User: The target is plasmid stabilization system protein ParE from Prosthecobacter.

Target sequence: MGAQVLILPLALADLEEAAEFYDEQEPGLGIEVYAFLKQCLLSLRQTAGLHRQKRGIYRYVVLGRFPYYSVYYRLEAGIALIAAVIDNRRDPQFNEDLLKSRF

Starting minibinder sequence: GSSEEKEEDVIEDVEDLLAAALTSDIDELKFVIKLIVKYIKKNPNIKDTLISIVKPFLKNNPEILAEFEEELQ

In silico complex, binder last:
């Protein structure tokens, strides 16, 4: 048993935003991206701690069907605390500011 | 894959998300239901199948069930 996963409210909102973005592009895609990303977040039960980190903030670069996101989390007492799901295609300054607000 | 194979993948995704949302919170459940409605509207051939899957998950949430059914009329 690796880690427990806790998806913090703002990270869940990030997933919802991603699903809404894809539904606007192609109606009906939202459920597919939501399911994919949720599964990626839950995979941290097995892989938490194996990603690159700076000052205790881990970054998991998502691969596969929607390879456009990074998951940022802390690992504390066997719990992966997921604080952000970032669209890597957005402006780097926007993403940097968003991360500062979450950590 | 085929369109039949894609539909089976979505069915599995829907079942997994509903099960997880029921153990999470009601706001996530509402959001997942909204996504399923949008998928059904685009893919009406799978409507009856997805309704049969979703309704049991909503038995303890009658307002959400009513909204789900109303959205799909």
């Amino acid at each position: 048993m690796g880690a427990q996963v806790l998806i913090l409210p703002l990270a869940l909102a990030d997933l919802e935003e991603a699903a809404e973005f894809y539904d606007e592009q192609e109606p009906g895609l939202g459920i597919e991206v939501y399911a994919f990303l949720k599964q990626c977040l839950l995979s941290l039960r097995q892989t938490a701690g194996l990603h690159r980190q700076k000052r205790g903030i881990y970054r998991y670069v998502v691969l596969g069907r929607f390879p456009y996101y990074s998951v940022y989390y802390r690992l504390e007492a066997g719990i992966a605390l997921i604080a952000a799901v970032i669209d890597n295609r957005r402006d780097p300054q926007f993403n940097e500011d968003l991360l500062k607000s979450r950590f | 894959g085929s369109s039949e194979e894609k539909e089976e993948d979505v069915i599995e995704d829907v079942e997994d998300l509903l099960a997880a949302a029921l153990t999470s919170d009601i706001d996530e459940l509402k959001f997942v239901i909204k996504l399923i409605v949008k998928y059904i509207k685009k893919n009406p051939n799978i409507k009856d199948t997805l309704i049969s899957i979703v309704k049991p998950f909503l038995k303890n949430n009658p307002e959400i069930l009513a909204e789900f059914e109303e959205e799909l009329q």

Expert: All structures and binding changes described here are computed predictions, not experimental observations.

User: Is binding gained or reduced with Y to K at binder position 39?

Expert: Greatly reduced, by prediction. Binder Y39, on helix 2, rests against target G28 and I31; with lysine, no reliable complex emerges. The starting design may depend on that aromatic packing.

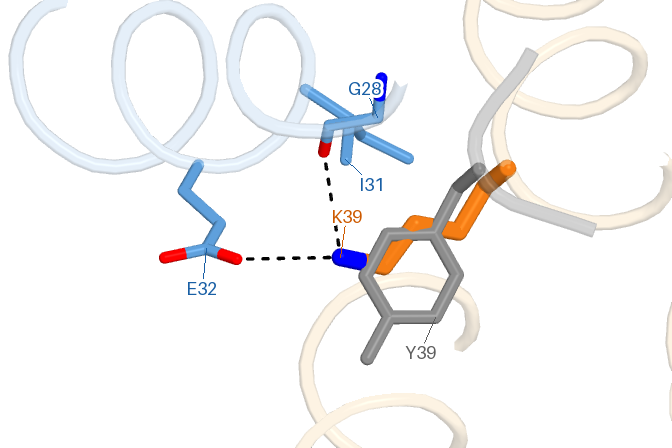
Y to K at position 39 near target G28, I31 and E32, with the old side chain gray, the new one orange and target residues blue. These views use one predicted model apiece and draw its polar contacts as dashes; the discussion ignores those that don't recur across predictions.

User: Would D to H at position 13 hurt the binder's grip?

Expert: Yes, it is expected to weaken binding. Either residue meets target A35 from helix 1, but binder K38 loses its packing against target D23. The local contacts don't explain that distant loss.

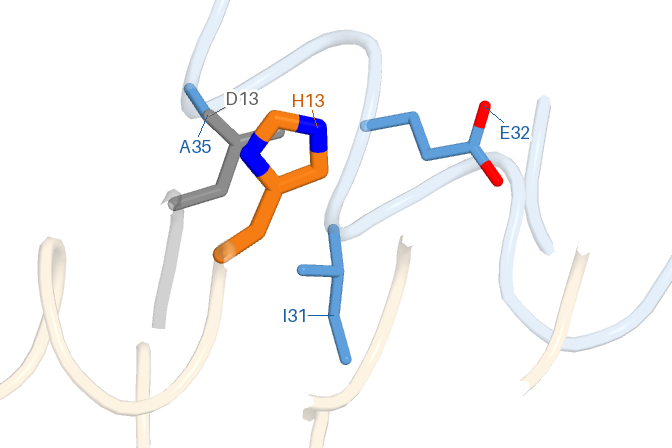
D to H at position 13, near target I31, E32 and A35.

User: After K to M at position 34, how well does it bind?

Expert: About as well as before, by prediction. A salt bridge to target E20 disappears, while binder I36 gains contact with target I31. The bridge seems dispensable, but the edit isn't kept.

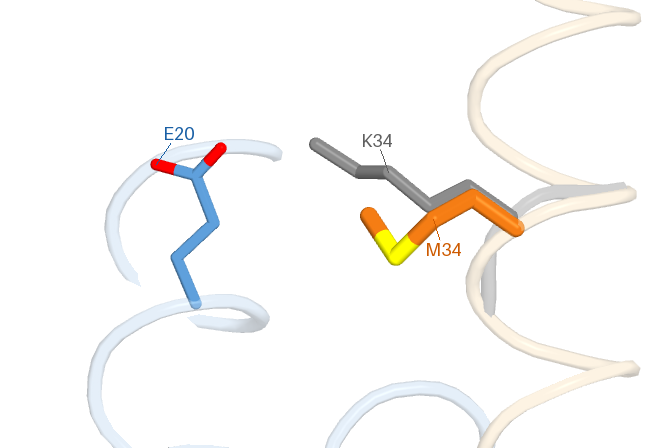
K to M at position 34, near target E20.

User: How would K to W at position 38 change the interaction?

Expert: It is predicted to weaken it sharply. Binder K38 lies against target D23 and forms a salt bridge with it. Tryptophan removes the charge and adds bulk, and the variant has no dependable placement.

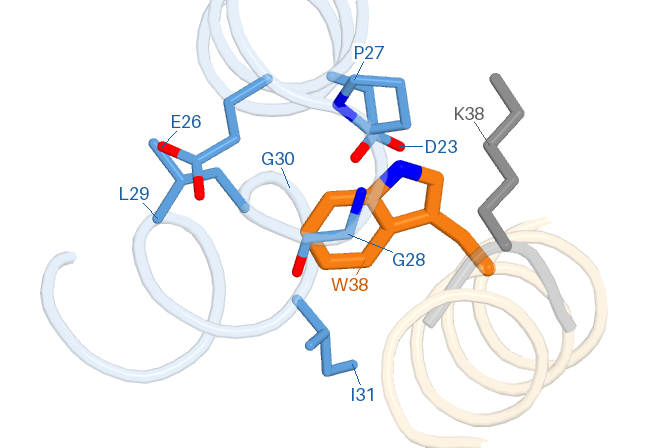
K to W at position 38, overlaid on the earlier pose near target D23 and E26 through I31.

User: Describe the affinity change from F to A at position 31 with K to R at position 42.

Expert: Predicted affinity falls steeply. Binder F31 covers target E16, A19, E20 and Y34, and binder K42 touches target P27; the variant yields no convincing complex. Removing the ring may leave a hollow, though neither edit is isolated.

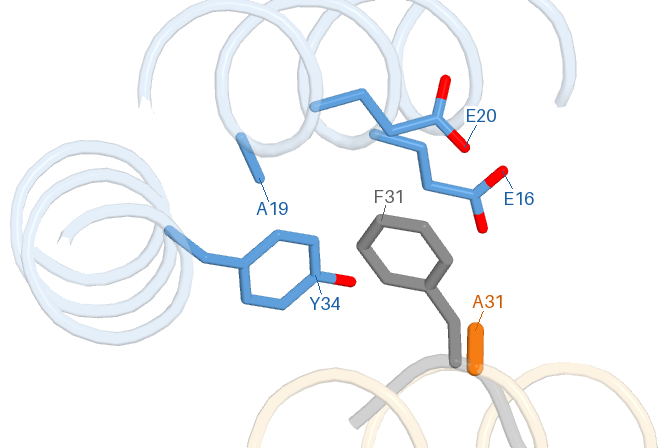
F to A at position 31, overlaid on the earlier pose near target E16, A19, E20 and Y34.

User: Is F to I at position 31 favourable for binding?

Expert: Yes, it is predicted to be favourable, and this becomes the running best. Isoleucine keeps target E16 and Y34, trading A19 and E20 for L12. Binder E28 and V32 gain packing against target Y34, and binder K6 pairs with target E26. Binder L35 loses target G30, and binder K38 loses its packing and bridge with target D23. A smaller, branched hydrophobe may seat helix 2 better.

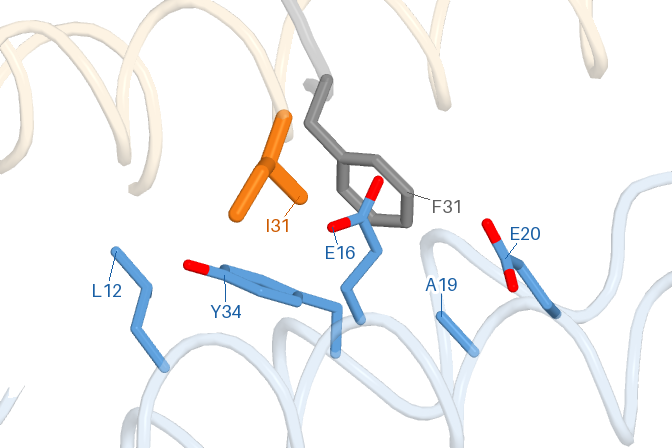
F to I at position 31, near target L12, E16, A19, E20 and Y34.

User: Is binding gained or reduced with A to E at position 20 plus D to E at position 27?

Expert: Gained, by prediction, so both edits join the running best. Binder A20 only grazes target K38, whereas glutamate reaches target L42 and forms a salt bridge with R45. Position 27 just brushes target L12 either way, suggesting position 20 matters more. Elsewhere, binder L35 and Y39 gain packing against target G30 and I31 respectively, while binder K6 loses its bridge.

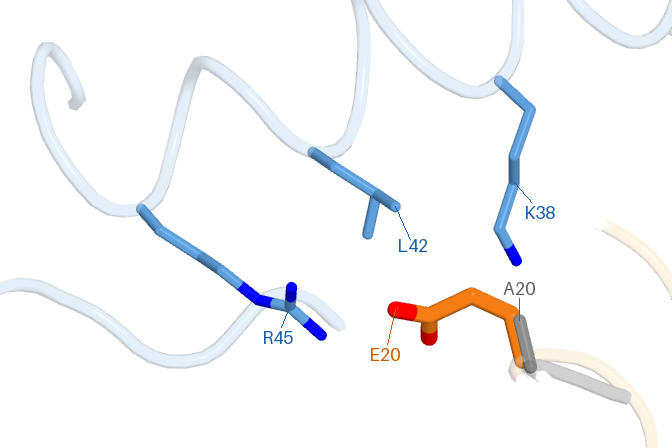
A to E at position 20, near target K38, L42 and R45.

User: Would E to Q at position 28 hurt the grip?

Expert: Yes, predicted binding weakens severely. Binder E28 lies against target L12 and Y34, hydrogen-bonds to that tyrosine and pairs with target K38. Glutamine is similarly sized but neutral and gives no reliable complex, so the charge probably matters.

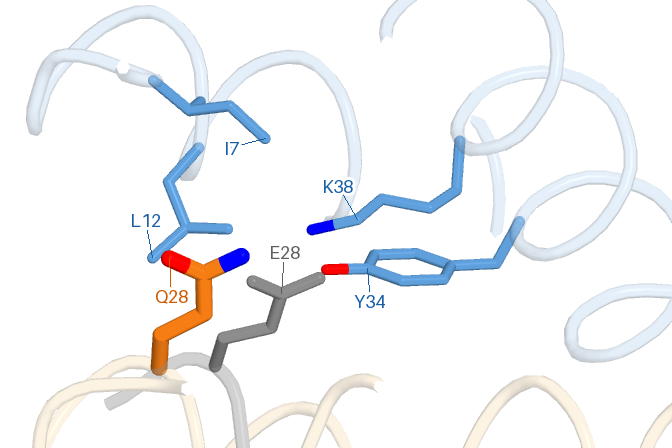
E to Q at position 28, overlaid on the earlier pose near target L12, Y34 and K38.

User: After E to A at position 27, how well does it bind?

Expert: Predicted binding is about the same. Both side chains merely skim target L12, supporting position 20 as the source of the earlier gain. The running best keeps E27.

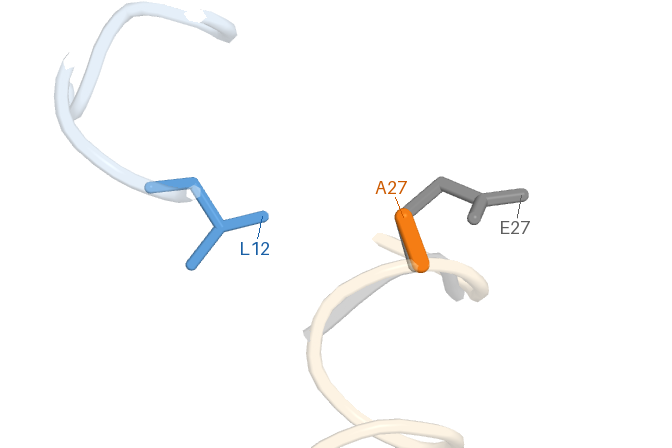
E to A at position 27, near target L12.

User: How would E to W at position 20 with K to R at position 34 change the interaction?

Expert: It is expected to weaken it greatly. Tryptophan meets target K38 and L42 but forfeits the R45 bridge. Binder K34 now pairs with target E16 and E20, whereas arginine keeps only E16. Binder L17 also loses target K38. Lost charge pairing is a plausible cause, though the edits aren't separated.

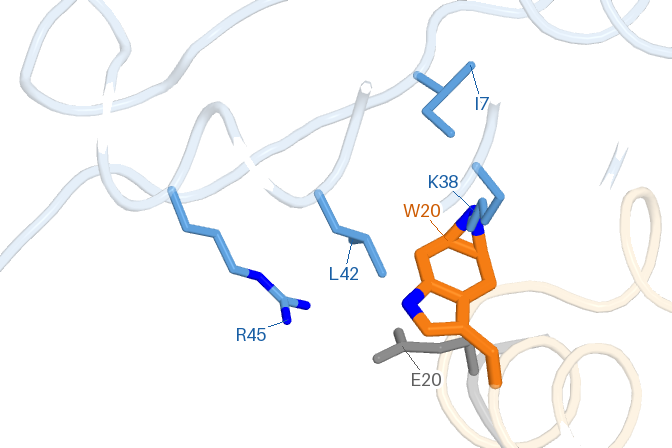
E to W at position 20, near target K38, L42 and R45.

User: Describe the affinity change from Y to K at position 39 on the current running best.

Expert: Predicted affinity holds steady. Lysine preserves tyrosine's contacts with target G28 and I31 and adds a salt bridge to E32. The same edit badly harms the starting design, so improvements elsewhere may now cushion it. Binder Y39 stays.

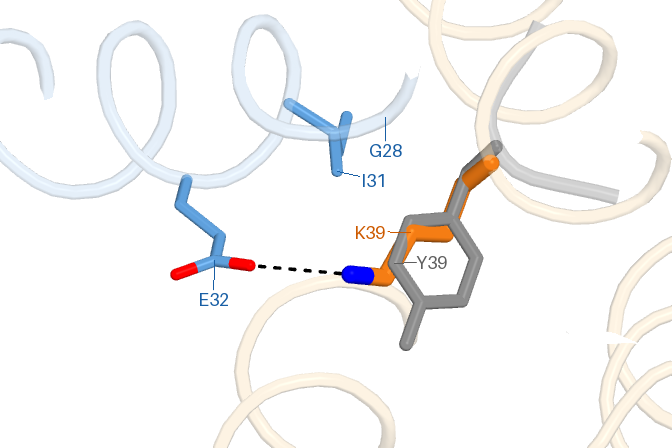
Y to K at position 39, near target G28, I31 and E32.

User: Is L to V at position 17 with E to S at position 20 favourable?

Expert: No, it is predicted to be unfavourable. Binder L17 spans target I31, Y34, A35 and K38; valine reaches only Y34 and A35. Serine swaps the contacts with target L42 and R45 for a hydrogen bond to target K38. Either shortening could be responsible.

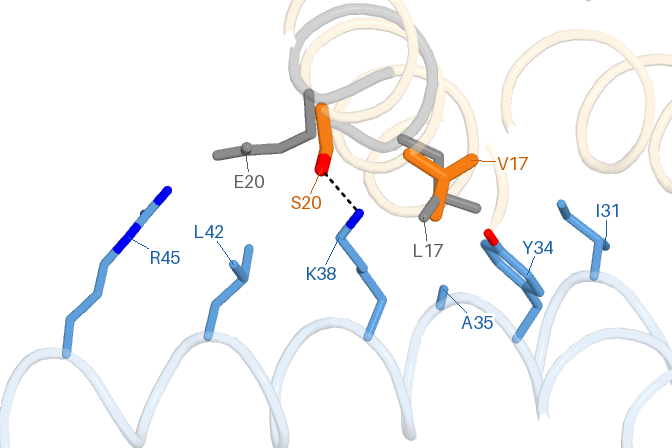
L to V at position 17 and E to S at position 20, near target I31, Y34, A35, K38, L42 and R45.

User: Is binding gained or reduced with E to H at position 28 plus I to N at position 31?

Expert: Much reduced, by prediction, with no trustworthy bound arrangement. The edits remove the acid facing target K38 and the hydrophobe against target L12, E16 and Y34. Given the glutamine variant, losing binder E28 might suffice.

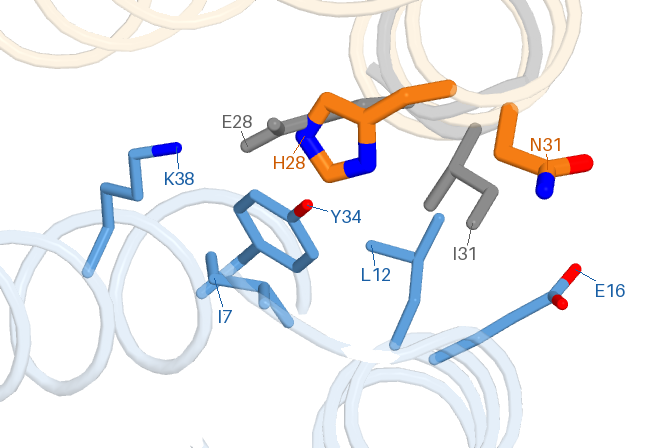
E to H at position 28 and I to N at position 31, overlaid on the earlier pose near target L12, E16, Y34 and K38.

User: Would K to W at position 38 hurt the current running best's grip?

Expert: Yes, modelled binding weakens drastically. Binder K38 now hardly reaches target D23, yet tryptophan again gives no reliable complex. Crowding near the target's loop around P27 would explain both results better than a lost bridge.

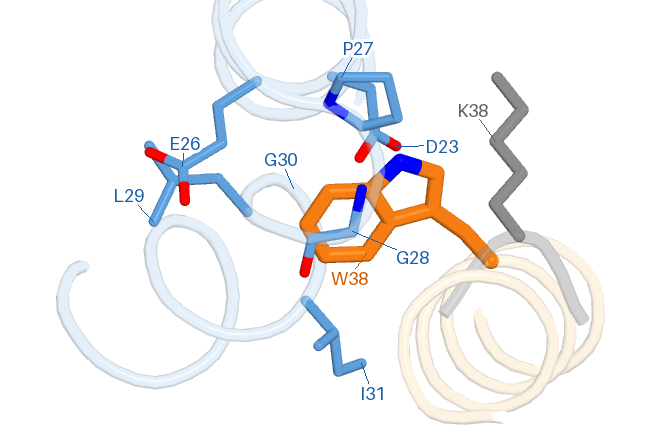
K to W at position 38, overlaid on the earlier pose near target D23 and E26 through I31.

User: After K to V at position 42, how well does it bind?

Expert: Better than before, by prediction, making this the running best. Both residues touch target P27, so the contacts don't explain the gain. Compact, nonpolar valine may suit the proline ring better.

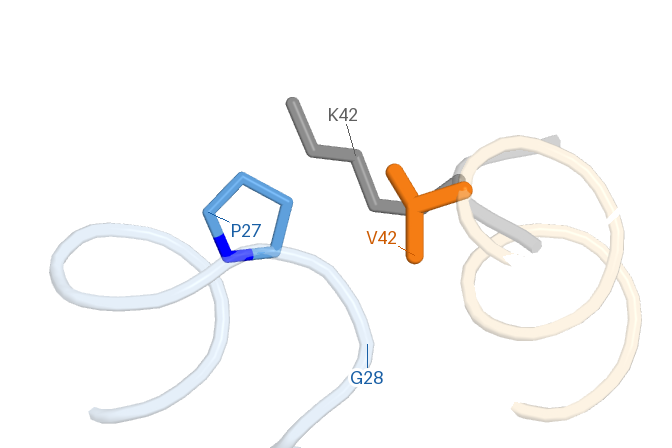
K to V at position 42, near target P27 and G28.

User: How would I to V at position 33 change the interaction?

Expert: It is expected to change little. Neither residue makes lasting contact with the target, and the running best keeps I33.

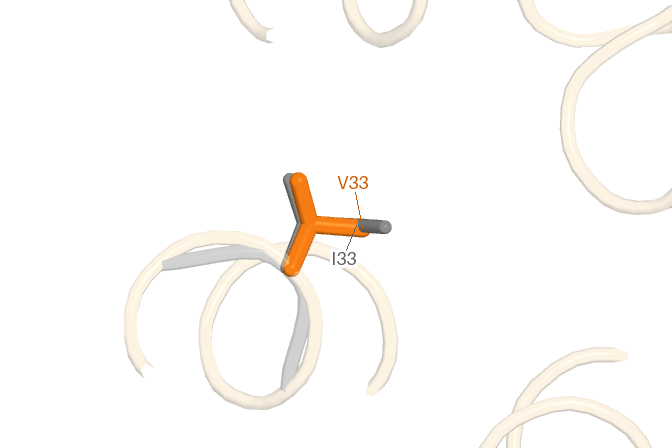
I to V at position 33, with no target residue close enough to draw.

User: Which design is best overall?

Expert: The one combining F to I at position 31, A to E at position 20, D to E at position 27 and K to V at position 42. Its predicted binding is far better than the starting design's.

Final sequence: GSSEEKEEDVIEDVEDLLAEALTSDIEELKIVIKLIVKYIKVNPNIKDTLISIVKPFLKNNPEILAEFEEELQ

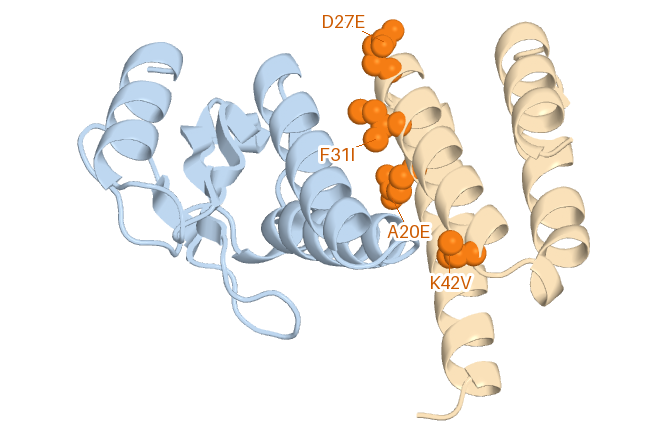
The final complex, with the target pale blue, the binder pale orange and side chains differing from the start as orange spheres.

User: What does this target want from a binder?

Expert: The predictions favor a hydrophobic centre, with binder L17 and L35 against target I31 and Y34, supported by binder V32 and I36. They prefer isoleucine to phenylalanine at binder position 31, and valine to lysine at position 42, beside target P27.

Around that centre they favor complementary charges, especially binder E28 facing target K38 and Y34, and probably binder E20 reaching target R45. Binder positions 27, 33 and 34 tolerate the single edits tried, while position 39 accepts lysine only in an improved design.

They disfavor neutralizing binder E28, tryptophan at position 38 and histidine at position 13. Paired edits also caution, less conclusively, against shortening binder L17, replacing its E20, or putting a tiny or polar residue at position 31.